Mutating a nanobody against a Nocardia carrier domain

A helix-borne serine in an Asp-Ser-Met motif, the kind that typically holds a carrier domain's cofactor, marks this site on the carrier domain-containing protein of Nocardia arthritidis. All structures and binding effects here are model predictions, and experiments might disagree.

Target: MVLMNTENVSAESIADNLEARVRRIGQIDANEIEFNRSVHLFEMGYLDSMGAVRLIEFIEGTYCLKLSEEQLNDSTFRSINGMARIVANILSQRNVA

Starting nanobody: QVQLQESGGGLVQAGGSLRLSCTASGRTSSSWLNGWFRQAPGKEREFVATVLGALGITDYADSVKGRFTISRDNAKNTVYLQMNSLKPEDTAVYYCAALPPGRFLGGGQYVYWGQGTQVTVSS

Folding the sequences together gives this model.
């Protein structure tokens, strides 16, 4: 059994993964000028509710974690960078305890 | 195991309002994706609205934006569709649907469906 090694996972590498997946889910053109890692994905219309579910499932599967309702309600869990920070924080806490 | 029960359908004059309810029997949460769909006779089922309560996200079909509002009451385990300014074109059987977290198989198909409730809008 091979477990994911979370000690090598940075917020930047998480953001890389999230951007690639968000672009695929939302069918976002490489030339989309308003899209970046800081935009509100849902208010800007890049992902809808089903897209959000797909992204959450991707995050939980990729990093072997569960997002709590508190984390989902966090106002920063709306952009790639905000999501990456929340995920990175979860992963760093797994290794401290 | 979850079962969905719609209520609130009926006959209404054009310009009127109806509120549909969808109550779940069993465990659900704000992390579930809830949706409303409709199907007119001889037509394919079409998306109406969704809500993902945990993120506060709602989505609407263009044909209903500004007229319909989806919401969720977590305490009552119930999803609502408030339908205002109804048009004859809104006549259909309305179905509620739910997708629990972790069950997104086959490209985003909803897992649980209600039996449907008829909405008829007369001119």
């Amino acid at each position: 059994m091979v477990l994911m090694n979370t000690e090598n996972v940075s917020a930047e590498s998480i953001a890389d993964n999230l951007e690639a997946r968000v672009r695929r889910i939302g069918q976002i053109d490489a030339n989309e000028i308003e899209f970046n890692r800081s935009v509100h994905l849902f208010e800007m219309g890049y992902l809808d509710s089903m897209g959000a579910v797909r992204l959450i499932e991707f995050i939980e599967g990729t990093y072997c974690l569960k997002l709590s309702e508190e984390q989902l309600n966090d106002s920063t869990f709306r952009s790639i960078n905000g999501m990456a920070r929340i995920v990175a924080n979860i992963l760093s806490q797994r290794n401290v305890a | 195991q979850v079962q969905l029960q719609e209520s609130g359908g009926g006959l209404v004059q054009a310009g009127g309002s109806l509120r549909l309810s969808c109550t779940a029997s069993g465990r659900t949460s704000s992390s579930w994706l809830n949706g409303w769909f409709r199907q007119a006779p001889g037509k394919e089922r079409e998306f109406v609205a969704t809500v993902l309560g945990a993120l506060g996200i709602t989505d609407y079909a263009d044909s209903v934006k500004g007229r319909f509002t989806i919401s969720r009451d977590n305490a009552k385990n119930t999803v609502y569709l408030q339908m205002n300014s109804l048009k004859p074109e809104d006549t259909a059987v309305y179905y509620c649907a739910a997708l629990p977290p972790g069950r997104f198989l086959g490209g985003g198909q909803y897992v649980y469906w209600g039996q449907g409730t008829q909405v008829t809008v007369s001119s």

Numbering is sequential along each chain. Every mutation is in the binder, and each mutant is compared with the baseline, the best design so far.

Q: Leu33 in CDR1 rests on the target's Ser49, Met50 and Val53, while Phe104 in CDR3 lies against Met50, Arg54 and Glu57. What follows from leucine 33 to tyrosine with phenylalanine 104 to aspartate?

A: Predicted affinity is far lower, and no reliable pose emerges. Tyrosine may crowd the helix, or aspartate may repel the target's Glu57.

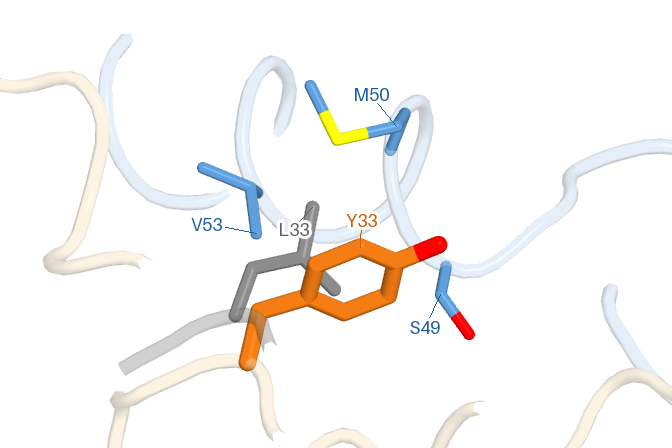
Leucine 33 to tyrosine beside Ser49, Met50 and Val53, with the old side chain gray, the new orange and target residues blue. In every panel, a dashed line is a polar contact in that particular model; a bond that most other predictions lack is treated as absent in the text.

Q: Pro101 in CDR3 only grazes the target's Glu57. How does proline 101 to valine fare?

A: It is predicted to strengthen binding and enters the baseline. Val101 packs on the target's Val53 and Ile56, and this nonpolar fit probably outweighs some packing lost at binder Leu33 and Leu52.

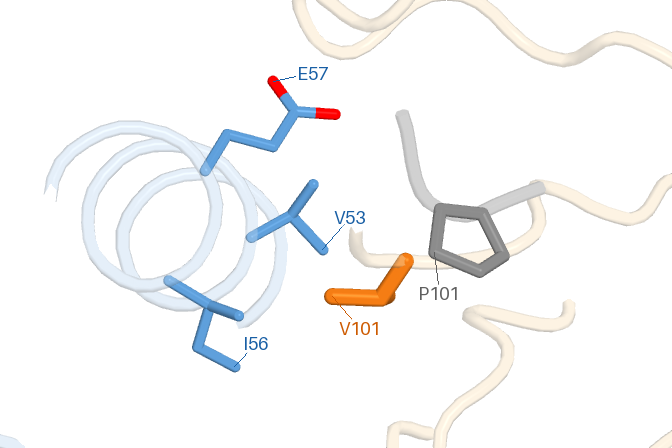
Proline 101 to valine near the target's Val53, Ile56 and Glu57.

Q: Ala54 in CDR2 touches the target's Leu72, and Tyr110 in CDR3 its Met50. What about alanine 54 to serine with tyrosine 110 to glutamate?

A: The pair is predicted to weaken binding sharply, leaving the pose uncertain. Both put polar groups against greasy partners, a plausible cost.

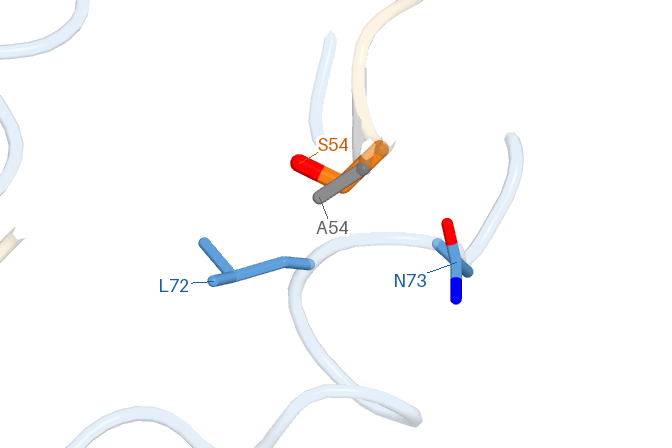
Alanine 54 to serine near the target's Leu72 and Asn73.

Q: Leu52 in CDR2 brushes the target's Ser49 and Ala52, and the backbone of Gly107 in CDR3 hydrogen-bonds to its Glu57. What do leucine 52 to serine and glycine 107 to alanine do?

A: Predicted affinity falls steeply, with no dependable pose. Either loop may lose its shape, one from missing bulk and the other from reduced flexibility.

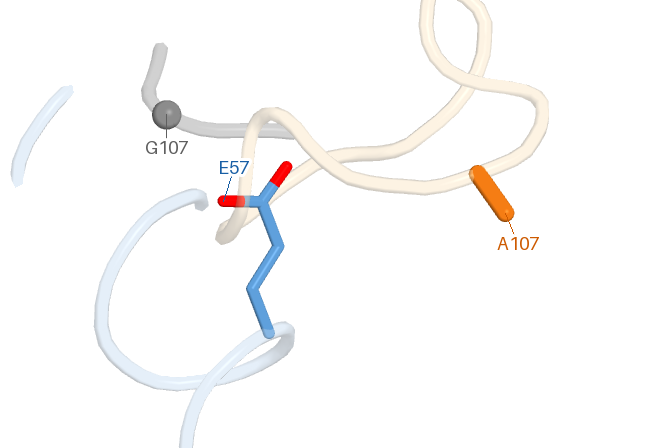
Glycine 107 to alanine, overlaid on the earlier pose, with the target's Glu57.

Q: Gly53 in CDR2 scarcely reaches the target's Asn73. Does glycine 53 to alanine matter?

A: Predicted affinity is higher, and the mutation is kept. Ala53 makes no lasting contact, but the backbone of neighboring Ala54 gains a hydrogen bond to the target's Arg78. Alanine may steady the loop.

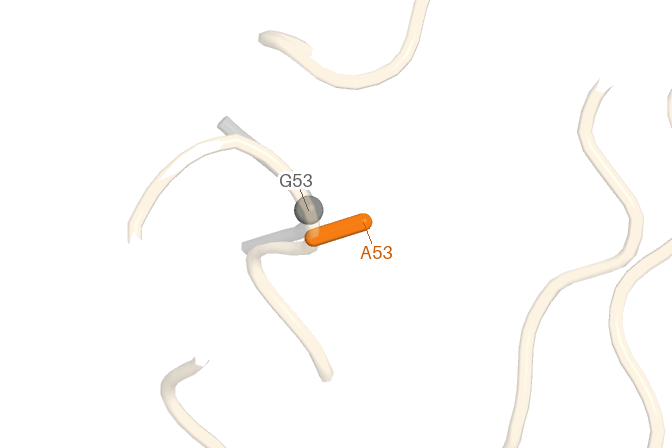
Glycine 53 to alanine, with no target residue close enough to draw.

Q: Phe104 now leans on the target's Glu57. What is the effect of phenylalanine 104 to glutamate?

A: Predicted affinity is essentially unchanged, so the baseline stands. Glu104 hardly meets Glu57, while binder Val101 gains a backbone hydrogen bond to the target's Lys66. The ring seems dispensable here.

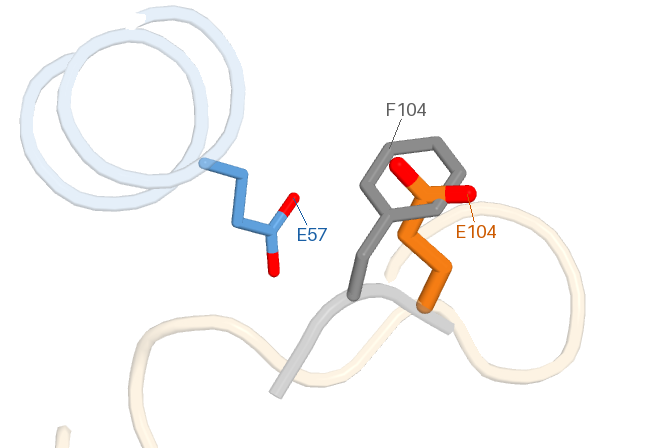
Phenylalanine 104 to glutamate near the target's Glu57.

Q: Leu33 sits on the target's Met50 and Val53, and Gly107 now has no stable contact. How do leucine 33 to tryptophan and glycine 107 to tyrosine perform?

A: They are predicted to weaken binding greatly, and no trustworthy pose results. Either large ring could be too much for its space.

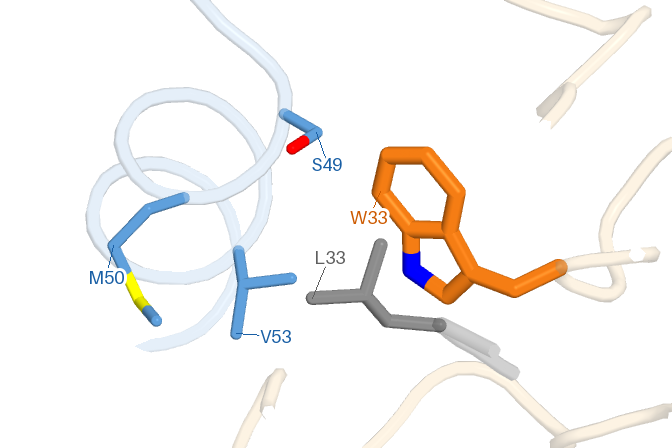
Leucine 33 to tryptophan near the target's Ser49, Met50 and Val53.

Q: Leu55 in CDR2 nestles among the target's Phe42, Leu72, Phe77 and Arg78, and Gly102 in CDR3 skims its Glu57. What comes of leucine 55 to glutamate with glycine 102 to glutamine?

A: Predicted affinity is much lower, without a settled pose. Burying a charge in that largely hydrophobic pocket is a likely cause, though glutamine may contribute.

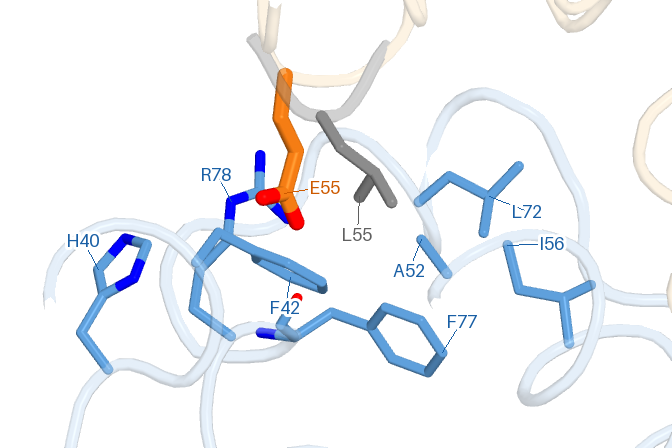
Leucine 55 to glutamate, overlaid on the earlier pose, among the target's His40, Phe42, Ala52, Ile56, Leu72, Phe77 and Arg78.

Q: Leu33 covers the target's Met50 and Val53, and Val101 its Ile56. What happens with leucine 33 to arginine and valine 101 to phenylalanine?

A: This mutant is predicted to weaken binding substantially. Arg33 hydrogen-bonds to the target's Ser49 and keeps Met50 but loses Val53, while Phe101 reaches Ile56, Leu67 and Leu72. Arginine may suit the nonpolar patch poorly, though its effect is not isolated.

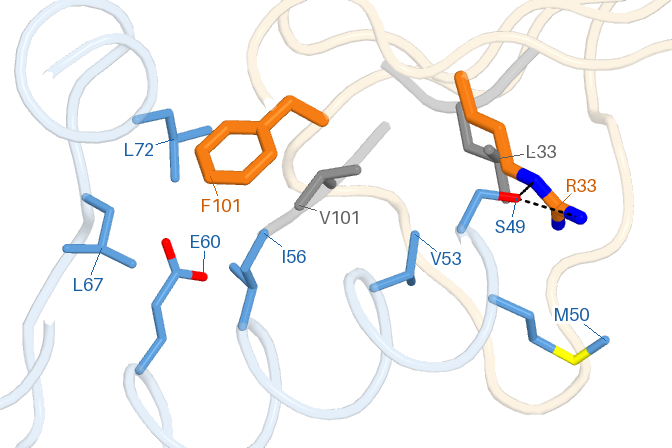
Valine 101 to phenylalanine and leucine 33 to arginine, with the target's Ser49, Met50, Val53, Ile56, Glu60, Leu67 and Leu72.

Q: With Val101 against the target's Ile56, what does valine 101 to tyrosine do?

A: Predicted affinity stays about level, and valine remains. Tyr101 packs on the target's Ile56, Glu60, Lys66 and Leu72, hydrogen-bonding to Glu60 and the Leu67 backbone. These contacts bring no evident gain, but a ring seems to fit, casting more suspicion on Arg33 in the previous mutant.

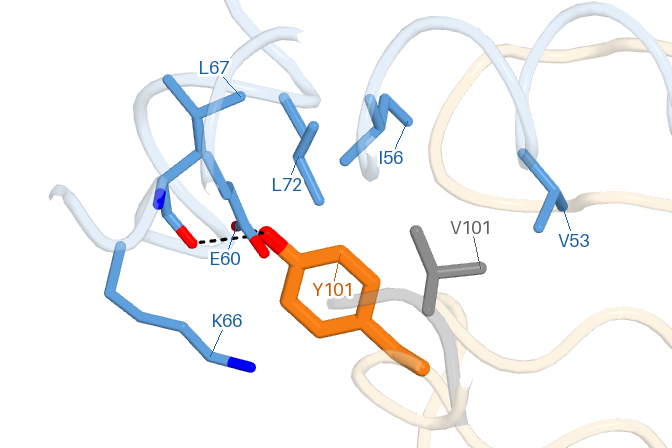
Valine 101 to tyrosine with the target's Val53, Ile56, Glu60, Lys66, Leu67 and Leu72.

Q: Leu99 in CDR3 contacts the target's Met50, and Gly102 lightly touches its Glu57. What of leucine 99 to arginine with glycine 102 to serine?

A: Together they are predicted to strengthen binding, and both are carried forward. Arg99 forms a salt bridge with the target's Glu57, which the Ser102 backbone also hydrogen-bonds. Binder Val101 gains contacts with Val53 and Lys66, and Arg103 with Gly61, while Phe104 leaves Glu57. Satisfying that acid probably helps, though the credit cannot be divided.

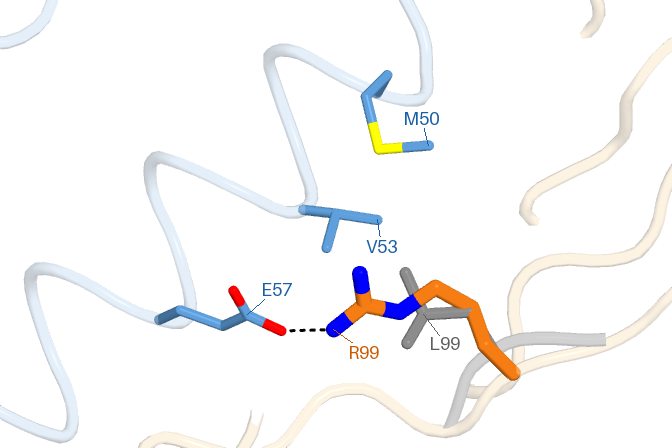
Leucine 99 to arginine near the target's Met50, Val53 and Glu57.

Q: Val101 packs on the target's Val53, Ile56 and Glu57 and bonds to Lys66 through its backbone, as Ser102 does to Glu57. What results from valine 101 to proline with serine 102 to glycine?

A: Predicted affinity is lower. The restored residues only graze the target, and their hydrogen bonds vanish, as does that from binder Ala54 to Arg78. Proline's missing backbone NH and the lost packing may explain the drop.

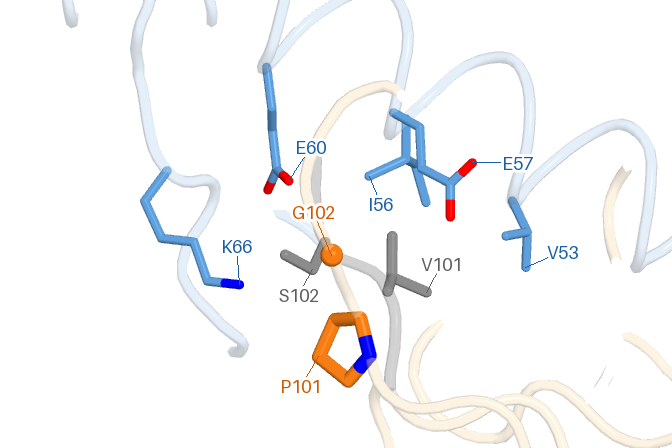
Valine 101 to proline and serine 102 to glycine, with the target's Val53, Ile56, Glu57, Glu60 and Lys66.

Q: Ser29 in CDR1 just reaches the target's Glu69, and Tyr110 its Met50. How do serine 29 to aspartate and tyrosine 110 to glutamate compare with the baseline?

A: Predicted affinity barely moves, and neither is kept. Asp29 lies against the like-charged Glu69, and Glu110 holds no contact. Binder Ser30, Ser31 and Arg103 gain interactions while Leu33 and Leu55 lose some, perhaps an even trade.

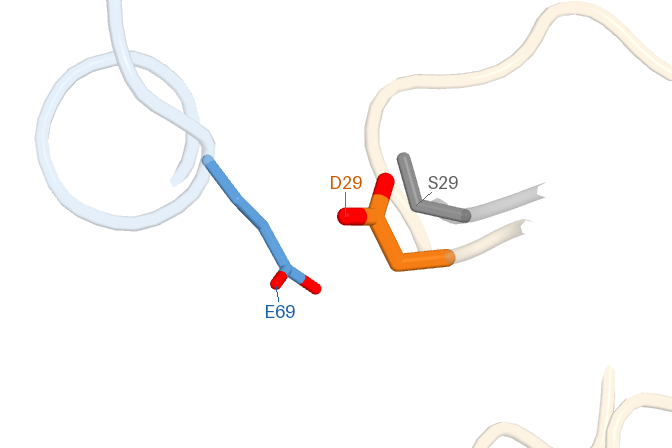
Serine 29 to aspartate beside the target's Glu69.

Q: Tyr110 brushes the target's Met50. What does tyrosine 110 to glutamate do alone?

A: It is predicted to weaken binding. Glu110 again sits clear of the target. CDR1 gains contacts, but binder Leu55 slips off Leu72 and Arg78, and Val101 loses its Lys66 bond. Tyrosine may help position the nanobody. Asp29 apparently offset the loss earlier, for reasons the contacts leave unclear.

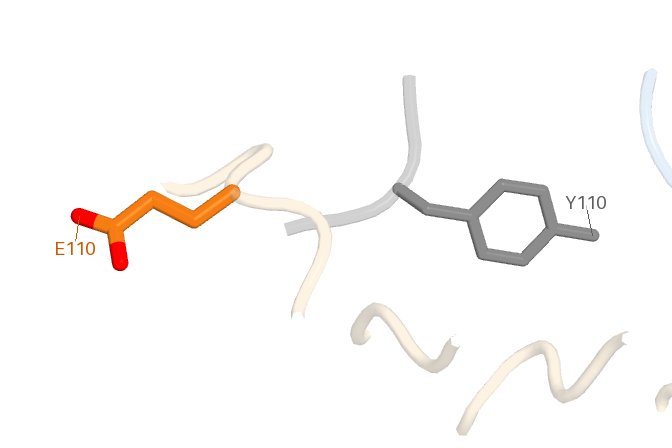
Tyrosine 110 to glutamate, the old binder overlaid on the new pose, with no target residue near enough to draw.

Q: Arg99 pairs with the target's Glu57, and Gly108 in CDR3 skims its Met50. What about arginine 99 to phenylalanine with glycine 108 to glutamate?

A: Predicted affinity is far lower. Phe99 only grazes Met50, Glu108 finds no partner, and binder residues 101 to 103 lose contacts. The salt bridge may have anchored the loop, though Glu108 could also disturb it.

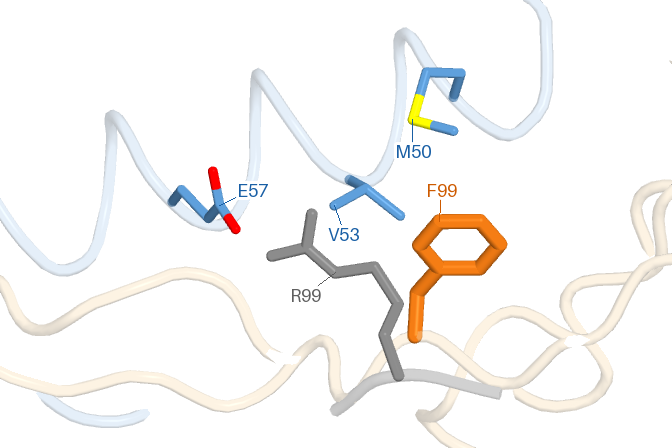
Arginine 99 to phenylalanine near the target's Met50, Val53 and Glu57.

Q: Asn34 in CDR1 has no regular target contact, and Thr50 in CDR2 barely meets the target's Ser49. What follows from asparagine 34 to serine with threonine 50 to serine?

A: Predicted affinity is higher, and both are kept. Binder Ser50 hydrogen-bonds to Ser49, while Ser34 stays out of contact. Binder Ser29 gains a bond to Glu69, and Arg99 packs on the target's Met50. Smaller side chains may allow closer seating, but neither is tested alone.

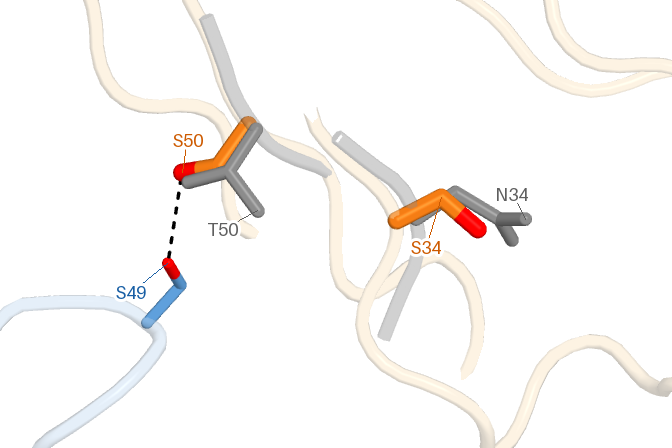
Threonine 50 to serine and asparagine 34 to serine, with the target's Ser49.

That mutant is the best overall, with a confidently modelled interface and far higher predicted affinity than the start. It carries Ser34, Ser50, Ala53, Arg99, Val101 and Ser102.

Final nanobody: QVQLQESGGGLVQAGGSLRLSCTASGRTSSSWLSGWFRQAPGKEREFVASVLAALGITDYADSVKGRFTISRDNAKNTVYLQMNSLKPEDTAVYYCAARPVSRFLGGGQYVYWGQGTQVTVSS

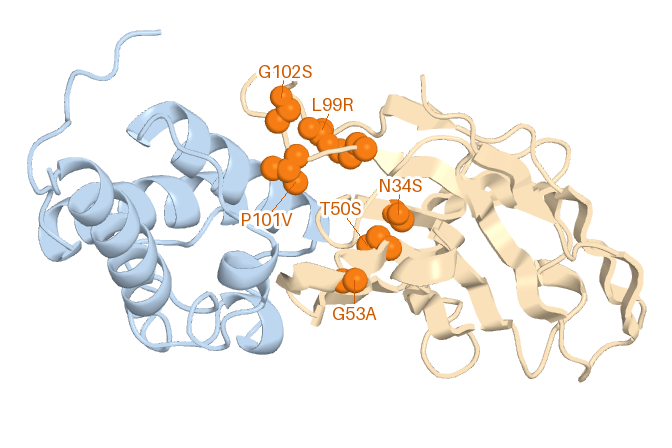
The final complex, target pale blue and binder pale orange, with side chains that differ from the start as orange spheres.

Against this target, the predictions favor medium-sized nonpolar side chains on its hydrophobic patches: binder Leu55 among Phe42, Leu72 and Phe77, Leu33 on Met50 and Val53, and Val101 on Val53 and Ile56. Polar partners complete the fit, with binder Arg99 and the Ser102 backbone at the target's Glu57, Ser50 and Asp59 at its Ser49, and Ser29 and Ser30 at its Glu69. Alanine at binder position 53 and tyrosine at 110 seem to help indirectly.

The predictions disfavor proline at binder position 101 and, in general, glutamate at 110. Evidence from paired mutations also argues against bulk or charge at 33, an acid at 55, replacing Gly107, and giving up Arg99.